Client: The site has a phenylalanine on a helix, among leucine, histidine and several acidic residues. What protein is this?

Consultant: A Knr4/Smi1-like domain-containing protein from Eubacteriales, possibly just one domain of it. Every structure and change in binding here comes from a model's prediction, not from measurement.

Client: The target reads: MNILKELAKKANRKETIKTVLETTTYFFYWNSPVSIKELETFEFLHDCSLPDIYKEFLLISNGAIIFKSEHEDDGYKLLGLREIEETTQELKESGYDIPERCYCFLECLFSDDILLFDLRKKGCYSIIDGEVGYPAPEWESIRFKLNDFFIKLCQCNGAMFWRW

The starting 85-residue minibinder reads: MLAKLKRAKIIERNGRLALIAEQDNGDVYISPLENVEEGLALVKEVKEGKDPDELPELVKLQTEEDKKRARKILDKGENAIVKIN

In silico complex, binder last:
């Protein structure tokens, strides 16, 4: 089961999520889907394969904002297809030595931190923890595949658990 | 339509097949394909005067980075299954 697809099917606006310590209202904002042709074009031009879980998500919602609280600059932006290319290029131009076939897919709204797909190995991927303040070659892979990552993110009510 | 087809190729790349077409005004279009026959049919329509903006099978590339990637593929030729003038 693709957790991102299940989340996107529930609502286009907001959900109430309870935490261990308190009830916190989180907002989720979804977009219109990307077309199959746009996805295939991206993968052809970049000679890469986006993670299947993320492609299934893009076909439901071309990016999203998730776990946004009402009164703070918090939450995450899941990048739509065009933003994946544009944001990664902007990071390279600002001085990050990001390898080819590595693409930003998630931005933290409360910091400059990002997550990237590492698509350099055919038939697999990993997730790179793009911690602001460190050079890109020092960024480490996290131990989660994408679906387990988002399951854990939901279990942690949007907390940055991979930094714990 | 004043723009004319400058060049087109049907290209196979790591098991993926696509038509890439460049107009003489610099516009670039791509169509992922199931087979070569689909690509040949699309080119025929464009050569017969159909506006490529009106063909739903064609994706018009929007950014200069995407156009640059496509032109580099067109310039190579080593991956072309069919070259179309």
């Amino acid at each position: 089961m693709n957790i991102l697809k299940e989340l996107a099917k529930k609502a286009n606006r907001k959900e109430t999520i309870k935490t261990v310590l308190e009830t916190t209202t989180y907002f989720f904002y979804w977009n219109s889907p990307v077309s199959i042709k746009e996805l295939e074009t991206f993968e052809f031009l970049h000679d890469c394969s986006l993670p299947d879980i993320y492609k299934e998500f893009l076909l439901i919602s071309n990016g999203a904002i998730i776990f946004k609280s009402e009164h703070e600059d918090d939450g995450y932006k899941l990048l739509g297809l065009r933003e994946i290319e544009e944001t990664t290029q902007e990071l390279k131009e600002s001085g990050y030595d990001i390898p080819e076939r590595c693409y930003c897919f998630l931005e933290c709204l409360f910091s400059d931190d990002i997550l990237l797909f590492d698509l350099r190995k055919k038939g697999c991927y990993s997730i790179i923890d793009g911690e602001v303040g460190y050079p890109a070659p020092e960024w480490e892979s996290i131990r989660f595949k994408l679906n387990d990552f988002f399951i854990k993110l939901c279990q942690c009510n949007g907390a940055m658990f991979w930094r714990w | 339509m004043l723009a004319k087809l400058k060049r087109a190729k049907i290209i196979e790349r790591n098991g993926r097949l696509a038509l890439i077409a460049e107009q003489d005004n610099g516009d670039v279009y791509i169509s992922p394909l199931e087979n070569v026959e689909e690509g040949l049919a699309l080119v025929k329509e464009v050569k017969e005067g159909k506006d490529p903006d009106e063909l739903p099978e064609l994706v018009k590339l929007q950014t200069e980075e995407d156009k640059k990637r496509a032109r580099k593929i067109l310039d190579k030729g080593e991956n072309a299954i069919v070259k179309i003038n």

How do they meet?

Consultant: The binder's three strands gather around that phenylalanine, target Phe44, and its second helix reaches target Leu45 and His46. Each mutant is compared with the incumbent, the best design so far. Replacements are always in the binder, and the residues they touch are the target's.

Client: What about I11V and R69M? Ile11 rests on Phe44, and Arg69 on Leu45 and His46.

Consultant: Computed binding is about unchanged, so the starting design stays. Valine and methionine keep those contacts, which suggests that nonpolar carbon is enough to make them.

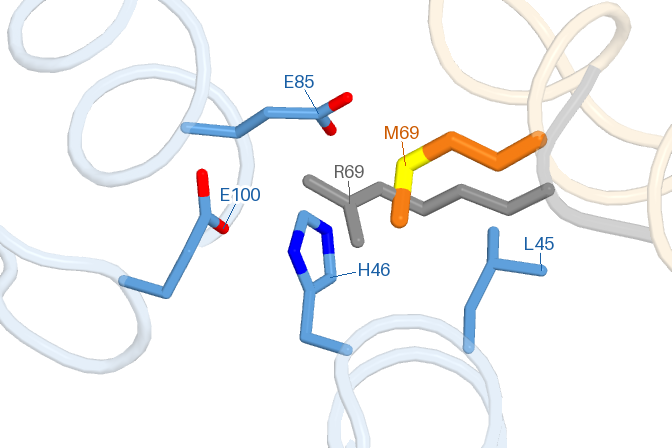
R69M near target Leu45 and His46, with the old side chain gray, the new one orange and target residues blue. Here and below, any dashes link polar atoms that lie close in one sampled model; the text goes by what most predictions agree on, which may be fewer bonds.

Client: And A18L with A70R? Ala18, in strand 2, lies against Phe44, while Ala70, in helix 2, grazes Leu45.

Consultant: Computed binding plunges, and the model cannot place the binder reliably. Either larger side chain might crowd the target's helix.

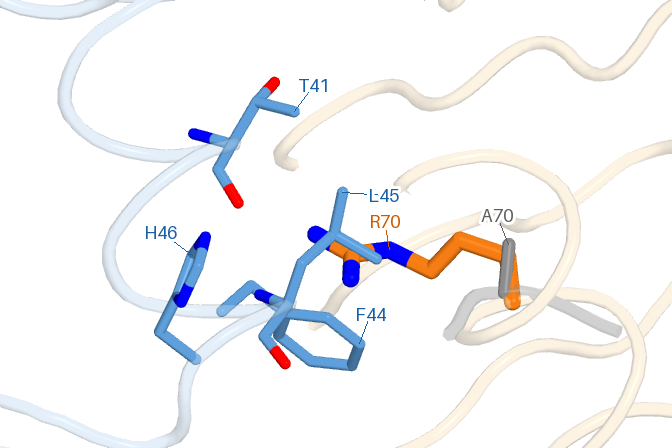
A70R near target Phe44, Leu45 and His46.

Client: Take L17I and A70V. Leu17 only brushes Phe44, as Ala70 does Leu45.

Consultant: This pair is predicted to be very harmful, leaving no dependable complex. Such faint contacts hardly explain that. Both new residues branch near the backbone, which might disturb the binder's own packing.

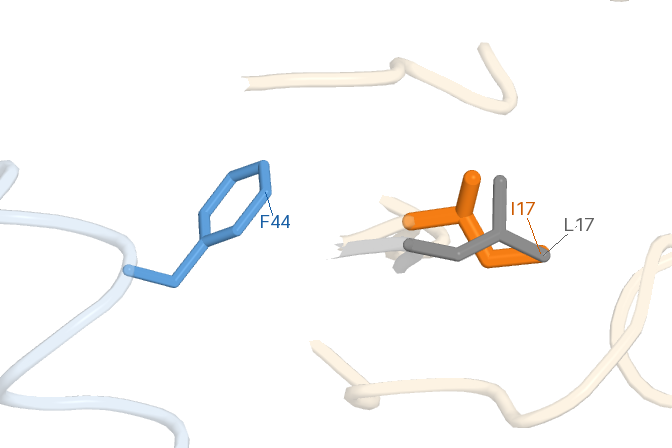
L17I beside target Phe44.

Client: What of E57W and T63W? These loop residues just reach Lys37 and Arg82, respectively.

Consultant: They are predicted to be harmless, but aren't kept. The tryptophans settle against those same basic residues, so extra contact at the rim need not bring a gain.

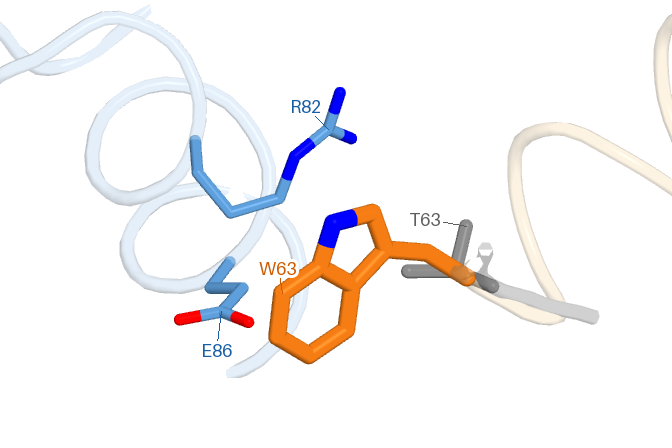
T63W near target Arg82 and Glu86.

Client: How about A18I, L61R and R69H? Ala18 meets Phe44, loop residue Leu61 meets Leu45, and Arg69 covers Leu45 and His46.

Consultant: The mutant badly underperforms in silico, with no trustworthy placement. Bulk beside Phe44 and charge beside Leu45 are both plausible causes.

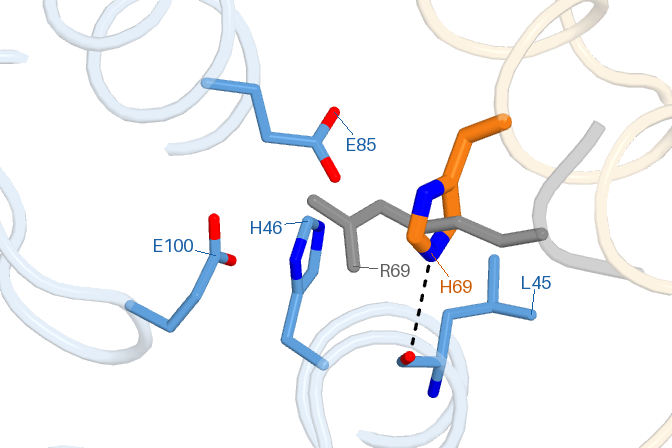
R69H near target Leu45 and His46.

Client: Consider Q62M, D66H and R69K. Gln62 has no regular partner, while Asp66 and Arg69 both lean on Leu45.

Consultant: Computed binding goes down. His66 still touches Leu45 and Met62 skims Arg82, but Lys69 makes no lasting contact and binder Ile30 leaves Leu45. Thinner cover over that leucine may be the cost.

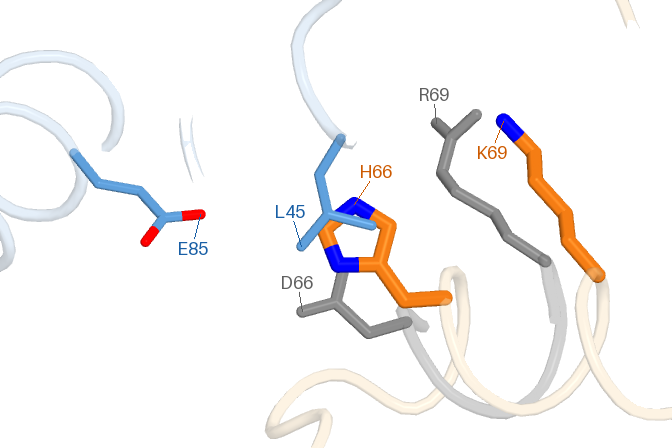
D66H and R69K near target Leu45 and Glu85.

Client: What happens with A18K and E57K, where alanine sits on Phe44 and glutamate grazes Lys37?

Consultant: They are predicted to do great harm, and the docking becomes uncertain. Position 57 accepted tryptophan, so I suspect the long lysine at 18, though repulsion from target Lys37 could contribute.

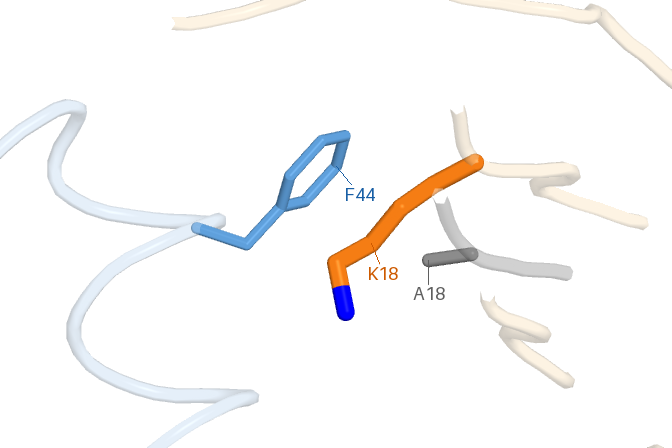
A18K beside target Phe44.

Client: And R13T, E57M and E65S? Arg13, in strand 1, hydrogen-bonds to the backbone of Phe44 and Leu45 and touches Asp47. Glu57 brushes Lys37, and Glu65 sits near the like-charged Glu85.

Consultant: Computed binding holds level, so the incumbent remains. Thr13 gives up the arginine's contacts and Met57 stays marginal, but Ser65 hydrogen-bonds to Glu85 and binder Arg16 forms a salt bridge with Asp47. Gains may offset losses.

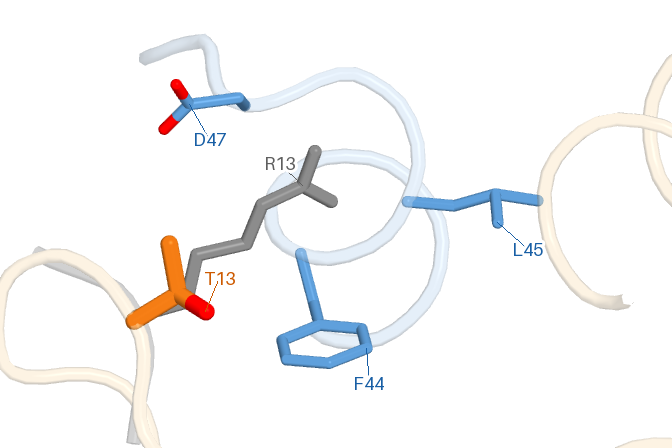
R13T near target Phe44, Leu45 and Asp47.

Client: What about I30L with K68R? Ile30, in strand 3, contacts Thr41, Phe44 and Leu45, whereas Lys68 has no steady partner.

Consultant: The mutant outperforms in silico and becomes the incumbent. Leu30 keeps all three contacts and Arg68 adds none, while binder Arg16 now reaches Glu43 and binder Val59 reaches Thr41. The sheet may seat better, though neither replacement can be credited alone.

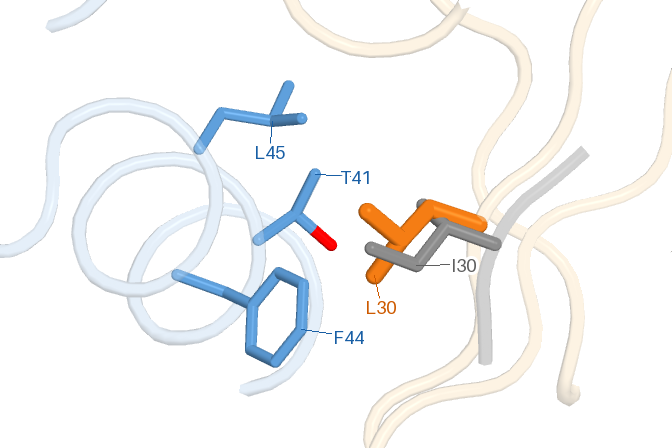
I30L against target Thr41, Phe44 and Leu45.

Client: And L30V alone, shortening the side chain that spans those three residues?

Consultant: Computed binding goes up, and the valine is carried forward. It retains only Thr41, while binder Ile20 comes onto Phe44. A compact side chain here probably lets its neighbours fit the target's helix more closely.

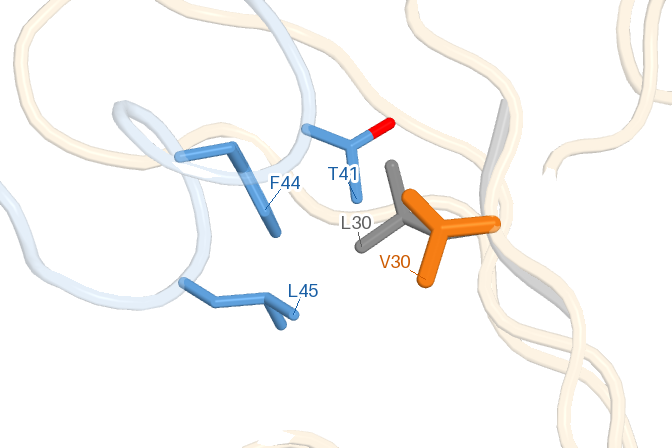
L30V near target Thr41, Phe44 and Leu45.

Client: Suppose R13W joins V59L. Arg13 bonds to the backbone of Phe44 and Leu45, and Val59 lies on Lys37, Glu38 and Thr41.

Consultant: That mutant falls far behind in silico, without a credible binding arrangement. Threonine was tolerated at 13, so tryptophan's bulk may matter more than the lost bonds. Leu59 could also be too large.

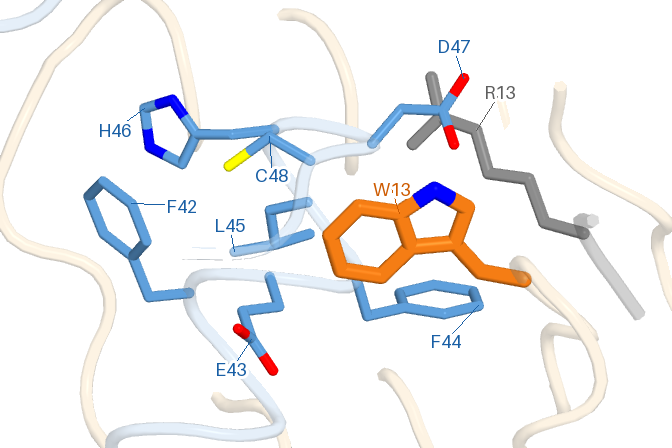
R13W near target Phe44, Leu45 and Asp47.

Client: What of V30Y, T63Y and R69Y? Val30 touches Thr41. Thr63 now touches Arg82 and Glu86 and hydrogen-bonds to Glu85, while Arg69 covers Leu45 and His46 and pairs with Glu100.

Consultant: The trio is predicted to be harmful. Tyr30 reaches Phe44, Tyr63 bonds to Glu38 and Tyr69 to Glu85, but the Glu100 salt bridge goes. The binder shifts, and its Arg16 loses hydrogen bonds to Cys48 and Ser49. The rings may be pushing it out of position.

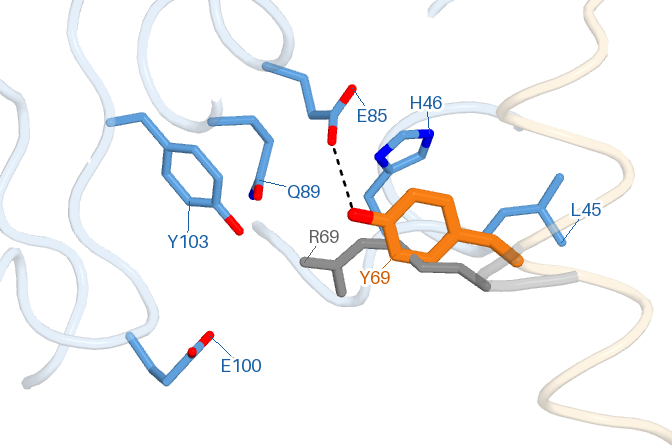
R69Y near target Leu45, His46, Glu85 and Glu100.

Client: And A21I, at a strand 2 position with no consistent target contact?

Consultant: It is predicted to be neutral and isn't adopted. Isoleucine finds no partner either, which likely explains that.

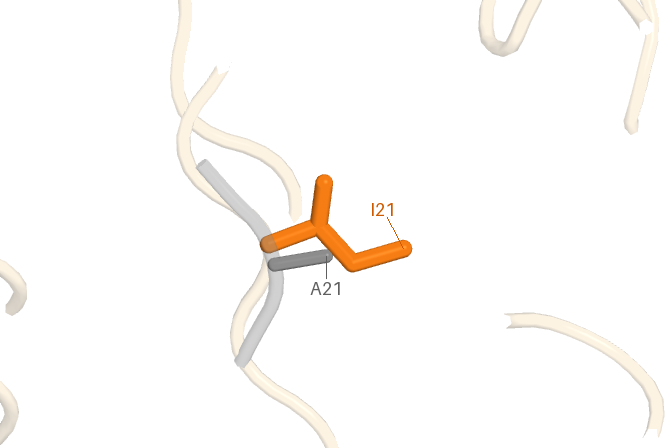
A21I, with no target residue close enough to draw.

Client: Take R16M, P32L and L61F. Arg16 lies along Glu43 and Phe44, bonding to Ser49 and the Cys48 backbone. Pro32 touches Lys37 and Glu40, and Leu61 touches Leu45.

Consultant: Computed binding drops steeply, and no convincing complex emerges. Methionine cannot supply arginine's hydrogen bonds, and the other two add bulk at existing contacts. Any of them could be responsible.

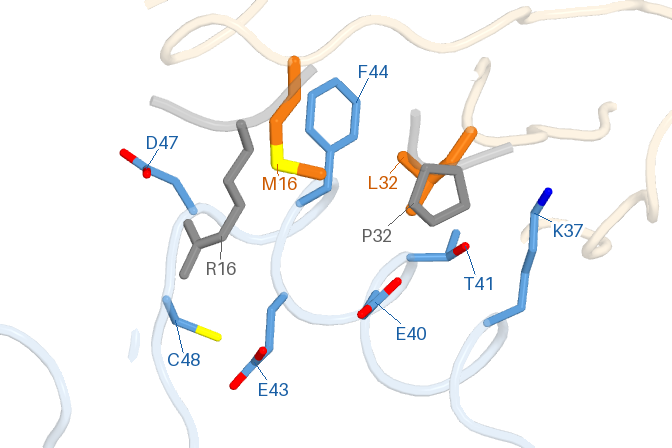
R16M and P32L near target Lys37, Glu40, Phe44 and Cys48.

Client: How about R13W with I20M? Both old residues flank Phe44, and Arg13 also bonds to the backbone there.

Consultant: The mutant underperforms severely in silico, its placement unresolved. Both mutants with Trp13 fare this way, which points toward the tryptophan without clearing Met20.

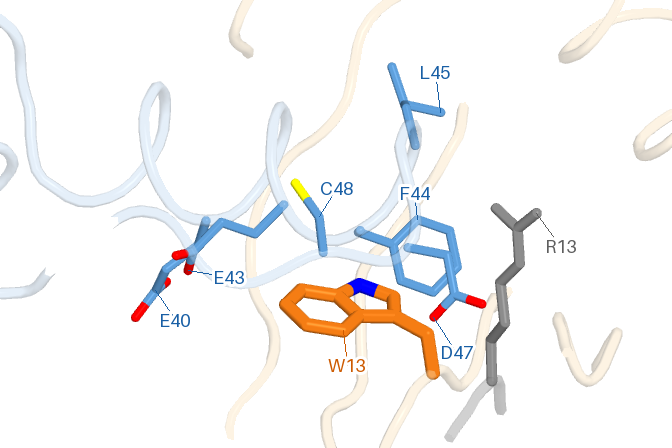
R13W near target Phe44, Leu45 and Asp47.

Client: And L5M, D24E and D66S? Leu5 and Asp24 are loop residues without stable target contacts. Asp66 touches Leu45, bonds to His46 and lies near the like-charged Glu85.

Consultant: Together they are predicted to be helpful, and all three enter the incumbent. Ser66 trades the old contacts for a backbone hydrogen bond to Glu85, and binder Glu65 no longer has an unfavorable charge pairing there. Reduced repulsion is a likely reason, although Met5 and Glu24, still without partners, could act indirectly.

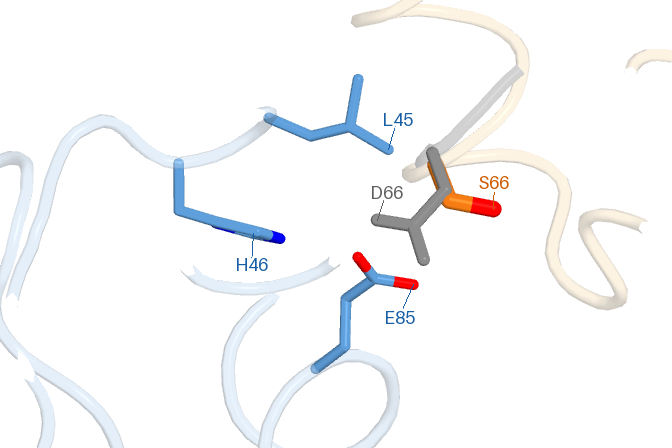
D66S near target Leu45, His46 and Glu85.

Client: What about R13I, A18F and E65K? Arg13 and Ala18 border Phe44, and Glu65 rests against Glu85.

Consultant: Computed binding falls sharply, with no reliable docking. Lysine should suit an acidic neighbour, so I suspect crowding at Phe44. Every enlargement of Ala18 has gone this way, though always alongside other replacements.

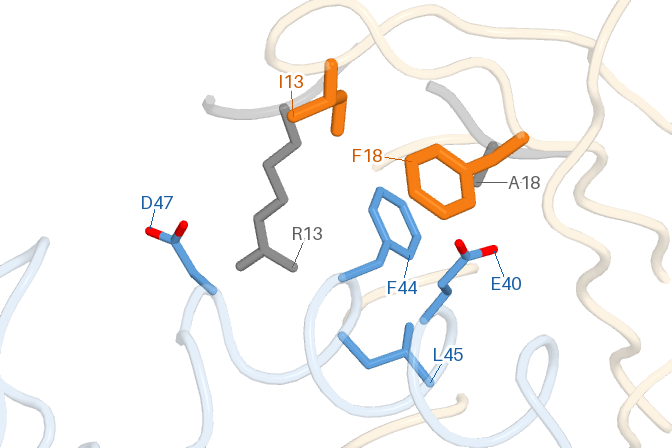
R13I and A18F near target Phe44 and Leu45.

Client: And P32F, Q62M and R69E? Pro32 touches Glu40 and Lys37, making a backbone hydrogen bond to the lysine. Gln62 skims Arg82, and Arg69 engages Leu45, His46 and Glu100.

Consultant: This combination is predicted to be very harmful. Phe32 leaves Lys37 for Glu40, Thr41 and Phe44, Met62 remains marginal, and Glu69 keeps only Leu45. Binder Arg16 turns to Glu40, abandoning Cys48 and Ser49. That displacement and the reversed charge near Glu100 may both count.

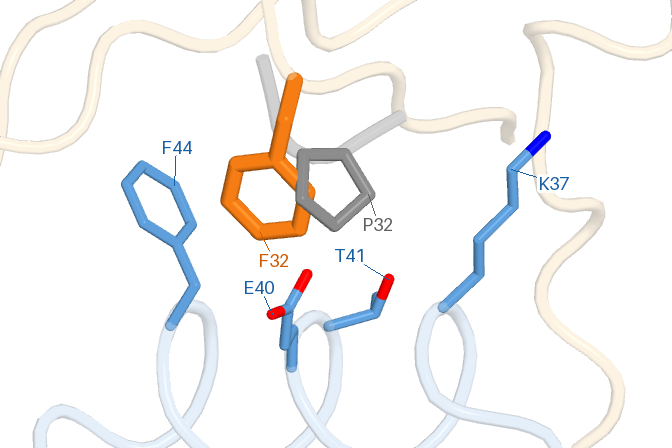
P32F near target Lys37, Glu40, Thr41 and Phe44.

Client: Which design comes out best?

Consultant: The one carrying L5M, D24E, I30V, D66S and K68R. It far outperforms the start in silico, with a confidently modelled interface in which Val30 touches both Thr41 and Leu45.

Its sequence is: MLAKMKRAKIIERNGRLALIAEQENGDVYVSPLENVEEGLALVKEVKEGKDPDELPELVKLQTEESKRRARKILDKGENAIVKIN

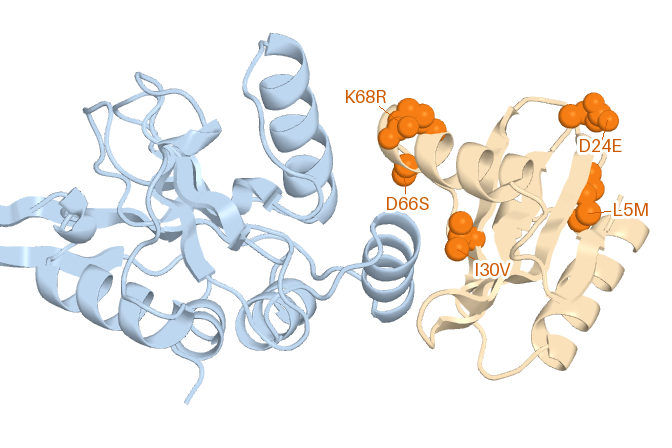
The final complex, with the target pale blue, the binder pale orange and side chains that differ from the start as orange spheres.

Client: So what does this target want?

Consultant: The predictions favor a close nonpolar fit around target Phe44, Thr41 and Leu45. On the binder, that means alanine at 18, valine at 30 and aliphatic side chains at 11, 20, 59 and 61, with Pro32 against target Lys37 and Glu40.

At the polar edges, they favor binder Arg16 bonding to target Cys48 and Ser49, binder Asn14 to target Asp47, and binder Arg69 to target His46 and Glu100. Binder Arg13 bonds to the target's backbone but seems replaceable by something small. Near target Glu85, neutral hydrogen-bonding residues such as Thr63 and Ser66 look suitable.

They argue against enlarging binder positions 18, 32 or 70, placing rings at 13 or 30, and putting acids at 66 or 69, though these warnings all rest on combined replacements.